The binder covered a patch of a minor tail protein from Nocardiaceae in which strands bearing aromatic and aliphatic side chains were bordered by glycine-rich and charged loops. Every structure and outcome described here was computed, and none was measured.

Target sequence: MRDVVGITILGCDESVWPVAGRYAGTEGVIISEEGIDGILDAPVKVIDDSTPMQVGGTLRGVDYEVRDIVLRFYAFEDEARGLIAGGHLESRLRKAFCHEPDRWNPDFRPTRIKVVTRLSGVRTIEVWLNEAPNVDLTVDPLNDEMFIVAYQLRAYQPMWRSRPDMTFFESTGTSGTGTIEVWNPTDRPLLQRWELTRGTWILPDPTWSGKPNHRAPGGAMPTRTVTLPQITAADGGVTIQMDRSKQHARSATGTPYEARMQGNWLRHVIPPYTPRQELPISVAGAPVATGARAELHMDRLWSRAWGLEWQ

Starting binder, a 67-residue minibinder: MSLFEAIMKDPELKKLFKKFRKKYRKDAGTVFMLMQKLFRSGKATNFSEALSVAEGMSIEEIREKFQ

Predicted structure:
């Protein structure tokens, strides 16, 4: 924990709880000793098998599981709050955590754990209560302004997020050819997301090859591109994304754009530890008055709360 | 056993902790984090030693220990 600058709970109720580091305990809550479990290495399930007569086995893959996190807090109230305020702090902290989204709040955000380290900066993870909180009820919280509480949390997206990056290509007039900058500094594959304006786009979709930090287009299809169906005024714009839990292509207006692709999708993620480089991109048939713009959104997912930078 | 747990189990330490909280108010958590760090590292062996070190520092000096 020497490099940890701070740990802050960003409550689903919009509350803010500094619990470790420079401003720890300004809300009367601090992380306990050994009070953080599960924030470092991601939980894995190794998939292997063996054939008859094989010595040992064969590694087939690795699945990353949901992440279980335990946070244990020491809490204490200002004496001036009195008996009711003792129960109030426990209730205030409890409201920072939730089992489910608030379906009446269109701006709802899940609870997040924010970790700041000197070398890695800010990483966050979304968490949900997995079980009822463990509060020590043998201590009278109405008469005792000190208490200990533990929250059992689950991150269904088990990876930590750092600040995303965005790059773009623009052209004027009806057509353009150029490049777009891409890179992935993280230990997780980049599931890129494209935001595209009207026109007929040719997007890069190479296979990749190389050692960490030396990766470039290579392998079976190093020059692969995808020519998208024309994005029309009726479509409004198109989002392409690589997250397999979501529709691959979706128009802003809800037209059946993905069906028009006829299975010619972007197929290749950007590998971990891929250095900055330019990939070709082009567009035709854009509106002359506005030209064209493609945005590449690069979420930064990490398997640990800090570290794993290459170098 | 943590300093916090030791205080919770000792009525006399609870009294001292209440005085500590009245003295520091909103800053009590920040000061206590330093005191726990001193206790854990062995630089202080009890509540009074840890508090004595913290009383020699401003709140800003204490916060800079966590920068």
């Amino acid at each position: 924990m020497r490099d940890v600058v701070g740990i802050t709970i960003l409550g689903c109720d919009e509350s803010v709880w500094p619990v470790a580091g420079r401003y720890a305990g300004t809300e009367g809550v601090i992380i306990s000793e050994e009070g953080i479990d599960g924030i470092l290495d991601a939980p894995v399930k190794v998939i292997d098998d063996s054939t008859p007569m094989q010595v040992g086995g064969t590694l087939r893959g690795v699945d990353y599981e949901v992440r279980d996190i335990v946070l244990r807090f020491y809490a204490f109230e200002d004496e001036a709050r009195g008996l009711i305020a003792g129960g109030h702090l426990e209730s205030r902290l409890r409201k920072a955590f939730c089992h489910e989204p608030d379906r009446w709040n269109p701006d709802f955000r899940p609870t997040r754990i924010k970790v700041v380290t000197r070398l890695s900066g800010v990483r966050t993870i979304e968490v949900w209560l997995n079980e009822a909180p463990n509060v020590d009820l043998t201590v009278d919280p109405l008469n005792d302004e000190m208490f200990i509480v533990a929250y059992q949390l689950r991150a269904y997206q088990p990876m930590w997020r750092s600040r995303p990056d965005m790059t773009f290509f623009e052209s004027t007039g009806t057509s353009g050819t150029g490049t777009i900058e891409v890179w992935n500094p993280t230990d997780r594959p980049l599931l890129q997301r494209w935001e595209l304006t009207r026109g007929t786009w040719i997007l890069p979709d190479p296979t990749w090859s190389g050692k960490p930090n030396h990766r470039a287009p290579g392998g079976a299809m190093p020059t692969r591109t995808v020519t998208l169906p024309q994005i029309t005024a009726a479509d409004g714009g198109v989002t392409i994304q690589m997250d397999r839990s979501k529709q691959h292509a979706r128009s802003a207006t809800g037209t059946p754009y993905e069906a028009r692709m006829q299975g010619n999708w972007l197929r290749h993620v950007i590998p971990p530890y891929t250095p900055r480089q330019e990939l070709p991109i082009s567009v035709a048939g854009a509106p002359v008055a506005t030209g064209a713009r493609a945005e590449l959104h690069m979420d930064r997912l990490w398997s640990r709360a800090w570290g794993l930078e290459w170098q | 056993m943590s300093l916090f747990e030791a205080i919770m189990k000792d009525p006399e330490l609870k009294k001292l902790f209440k005085k500590f909280r009245k003295k520091y108010r909103k800053d009590a958590g920040t000061v206590f984090m330093l005191m726990q760090k001193l206790f854990r590292s062995g630089k202080a062996t009890n509540f009074s030693e840890a508090l004595s070190v913290a009383e020699g520092m401003s709140i800003e000096e204490i916060r800079e220990k966590f920068q």

In the starting model, binder F4, F17 and F32 lay across a hydrophobic surface formed by target I30, Y74, F76, M146 and I148. The binder's third helix ran beside target A24, and its fifth reached the loop around target R22. This design was the first lead, and each mutant was built on the current lead and compared with it.

Mutant A6E registered as level in predicted affinity. Neither alanine nor glutamate at this first-helix position made steady contact with the target, so the added charge apparently had nothing to attract or repel. The starting design remained the lead.

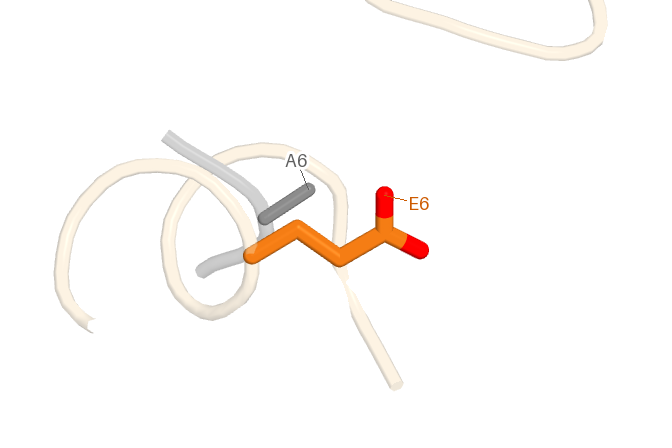
A6E, with the old side chain gray and the new one orange; target residues, blue in these close-ups, are too distant to appear here. These views use one predicted model apiece and draw its polar contacts as dashes; a bond that most other predictions lack is treated as absent in the text.

When the binder took on E5D/M33R, its predicted engagement was severely impaired, and the pair was dropped. Binder E5 had formed a salt bridge with target R72, while M33, in the third helix, had rested against target A24 and I30. The mutant could not be placed reliably, so its contacts were unknown. One plausible cause was the cost of putting a charged arginine against those nonpolar residues, although both mutations were present.

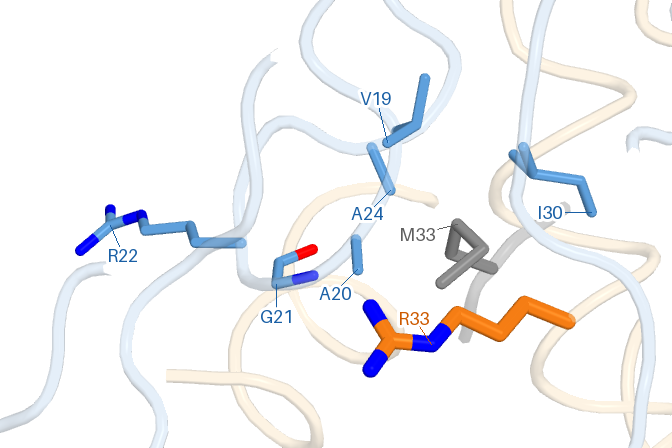
M33R with target V19, A20, G21, R22, A24 and I30.

E5D/E64M drew a neutral verdict on predicted binding and was not kept. The shorter aspartate lost the bridge to target R72, while methionine at binder position 64, in the fifth helix, only grazed target R22, as the glutamate had. That E5D was tolerated here pointed toward M33R as the cause of the preceding failure.

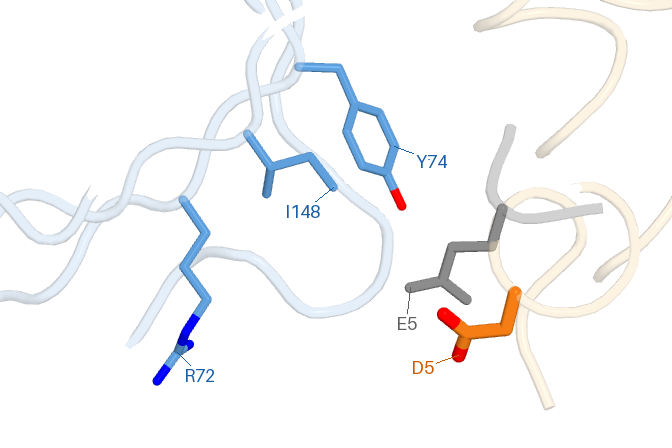
E5D with target R72, Y74 and I148.

For R21Q, predicted binding was essentially unchanged relative to the current lead, which stayed in place. From the binder's second helix, the arginine had lain against target F76 and E145, paired with the charge of E145 and hydrogen-bonded to the backbone of E77. Glutamine exchanged all this for a hydrogen bond to target N143. New contacts elsewhere, including binder A28 against target F76, may have compensated.

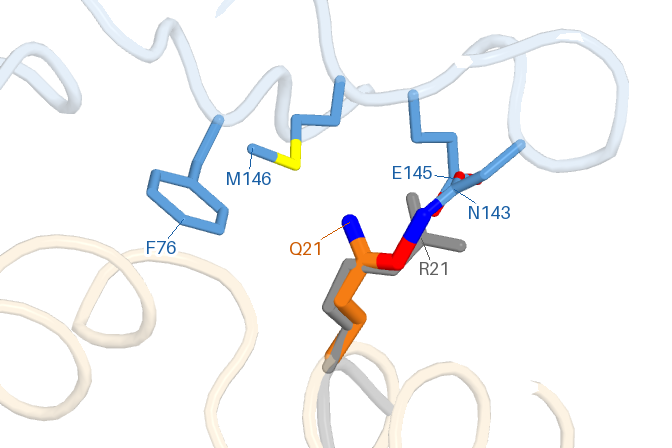
R21Q with target F76, N143, E145 and M146, the old binder laid onto the new pose.

Mutant E5Q showed no appreciable shift in computed affinity and was set aside. Replacing the first-helix carboxylate with an amide removed the bridge to target R72 and left only a glancing contact with target I148. The bridge again seemed dispensable, as exposed ion pairs often are when water competes for both partners.

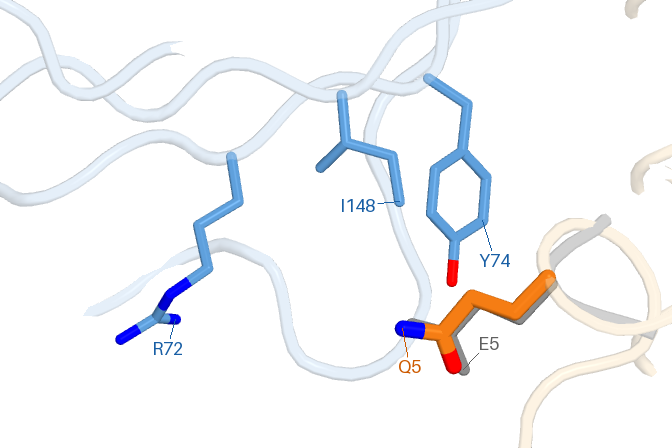
E5Q with target R72, Y74 and I148.

With E5F, the binder's engagement was expected to be impaired, and the mutation was discarded. Phenylalanine found no steady partner, and binder I7 lost contact with target M146. Losing the bridge to target R72 could hardly be the reason, since glutamine had lost it too, and the contacts offered no firm explanation.

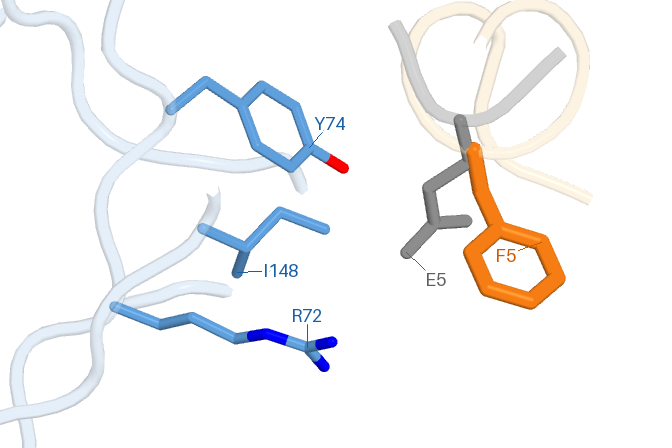
E5F with target R72, Y74 and I148.

The predicted verdict on F66S was neutral, and the lead kept its phenylalanine. That ring, near the end of the binder's fifth helix, had leaned on target G21 and R22, whereas the small, polar serine made no lasting contact. Binder T30 meanwhile gained hydrogen bonds to the backbone of those same residues, perhaps offsetting the loss.

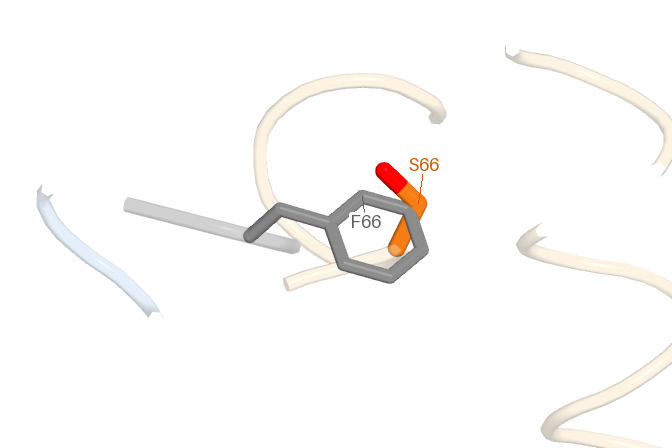
F66S, the old binder laid onto the new pose, with no target residue near enough to be drawn.

For M33Y, predicted binding improved, and this mutant became the current lead. Tyrosine retained the methionine's contacts with target A24 and I30, extended them to A20 and G21, and hydrogen-bonded to the backbone of G21. Small residues leave their main chain accessible, so this site probably suited a flat ring that could cover nonpolar surface while offering a hydroxyl to the backbone.

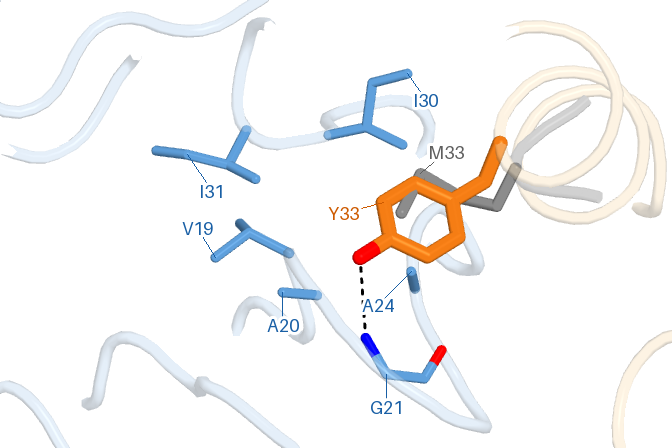
M33Y with target V19, A20, G21, A24, I30 and I31.

Mutant T30L/F66Y came out lower in predicted affinity and was not carried forward. Binder T30, in the third helix, had hydrogen-bonded to the backbone of target A24, whereas leucine, lacking a hydroxyl, merely rested against that residue. Binder Y66 kept the contact with target G21 and added R22. The lost hydrogen bond was the likelier culprit, but neither mutation was tested alone.

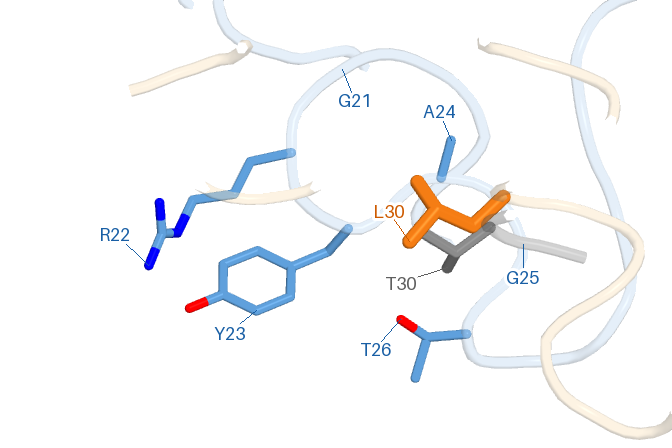
T30L with target G21, R22, Y23, A24, G25 and T26.

When the binder took on E5Y/A28K, its modelled engagement was preserved, and the lead was unaltered. Tyrosine gave up the bridge to target R72 without finding a replacement. In the binder's third helix, A28 had only brushed target F76, while lysine lay along that ring and hydrogen-bonded to the backbone of target E77. The two effects may have cancelled, or both may have been small.

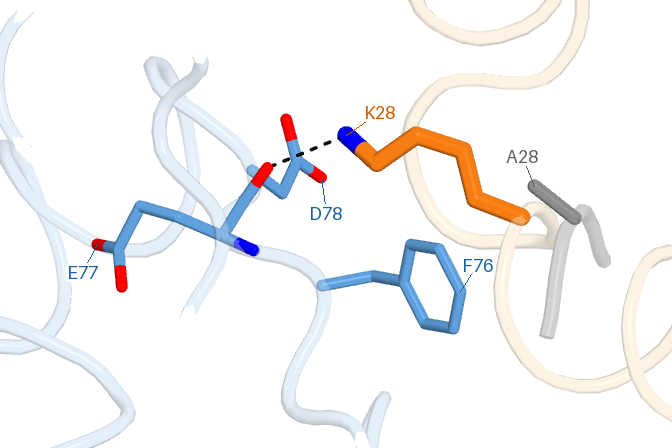
A28K with target F76, E77 and D78.

R40W was judged a gain in predicted binding and became the current lead. In the previous lead, this third-helix arginine had touched target E33 and E34 and formed a salt bridge with E34. Tryptophan made no steady contact in this model, so its own interactions did not explain the result. A shift in seating may have contributed: binder F4, A28 and F32 gained contacts with target V139, F76 and Y74, respectively, although F4 left F76 and binder S2 left Y74.

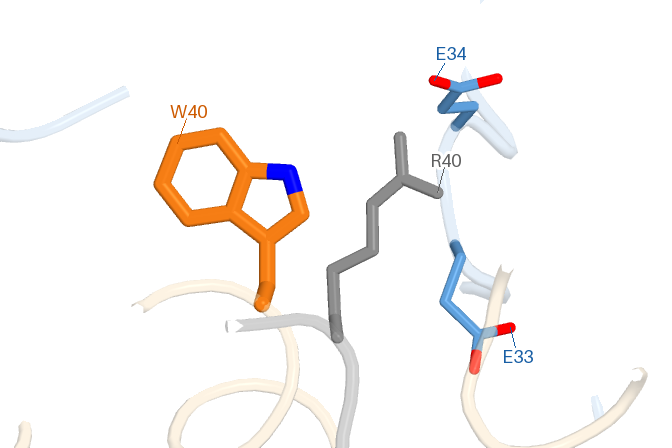
R40W with target E33 and E34.

For G29A/E64D, predicted binding improved relative to the current lead, and both mutations were carried forward. Binder G29 had scarcely reached target G25, I30 and F76, whereas alanine fitted against G25, G28 and F76. Its methyl group plausibly filled a small gap, and alanine also favors a helix more than glycine does. Binder D64 maintained the salt bridge to target R22 that E64 had made in the previous lead.

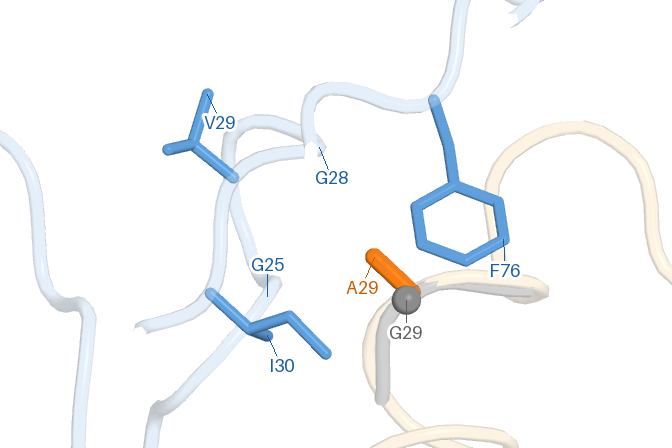
G29A with target G25, G28, V29, I30 and F76.

Mutant F66I left computed affinity about where it was and was not adopted. Isoleucine still touched target G21, although the main-chain hydrogen bond between binder position 66 and target R22 disappeared. As with serine, an aromatic ring seemed unnecessary here.

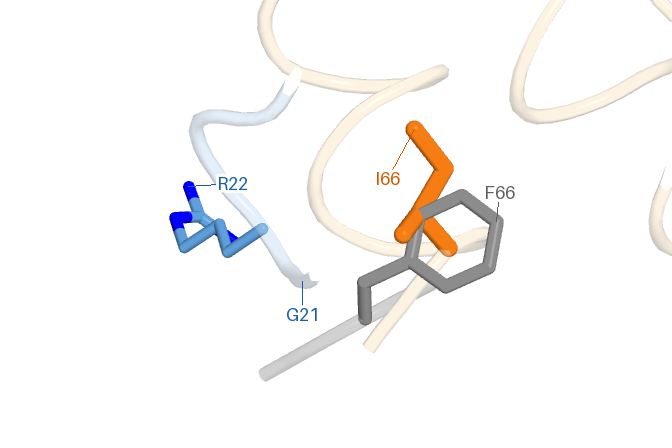
F66I with target G21 and R22.

With the reversion D64E, engagement was expected to be preserved, and the lead retained aspartate. The longer glutamate made no steady contact, forfeiting the bridge to target R22. Because this mutant still carried A29, the result suggested that G29A had supplied most of the earlier pair's benefit.

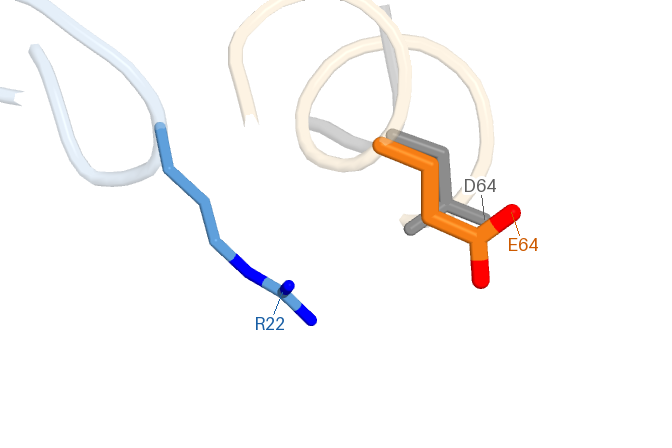
D64E with target R22.

The best design overall combined G29A/M33Y/R40W/E64D. It was predicted to bind far better than the starting design, with a confidently modelled interface in which binder W40 did lie against target E34.

Final binder: MSLFEAIMKDPELKKLFKKFRKKYRKDAATVFYLMQKLFWSGKATNFSEALSVAEGMSIEEIRDKFQ

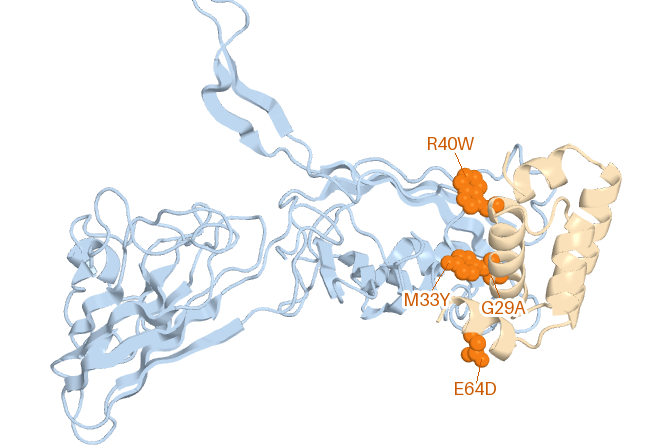
The final complex, with the target pale blue, the binder pale orange and side chains that differ from the start shown as orange spheres.

The predictions favored a binder whose third helix fitted closely against the target's small residues and exposed backbone. That meant alanine at binder position 29, tyrosine at 33 and, less certainly, a hydrogen-bonding threonine at 30. Tryptophan was preferred to arginine at 40, for unclear reasons. Binder F4, F17 and F32 covered the hydrophobic surface around target Y74, F76 and M146, though they were never varied. Salt bridges from binder positions 5, 21 and 64 appeared expendable, and position 66 accepted serine or isoleucine. The choices to avoid were phenylalanine at binder position 5 and, on the evidence of paired mutations, arginine at 33 and leucine at 30.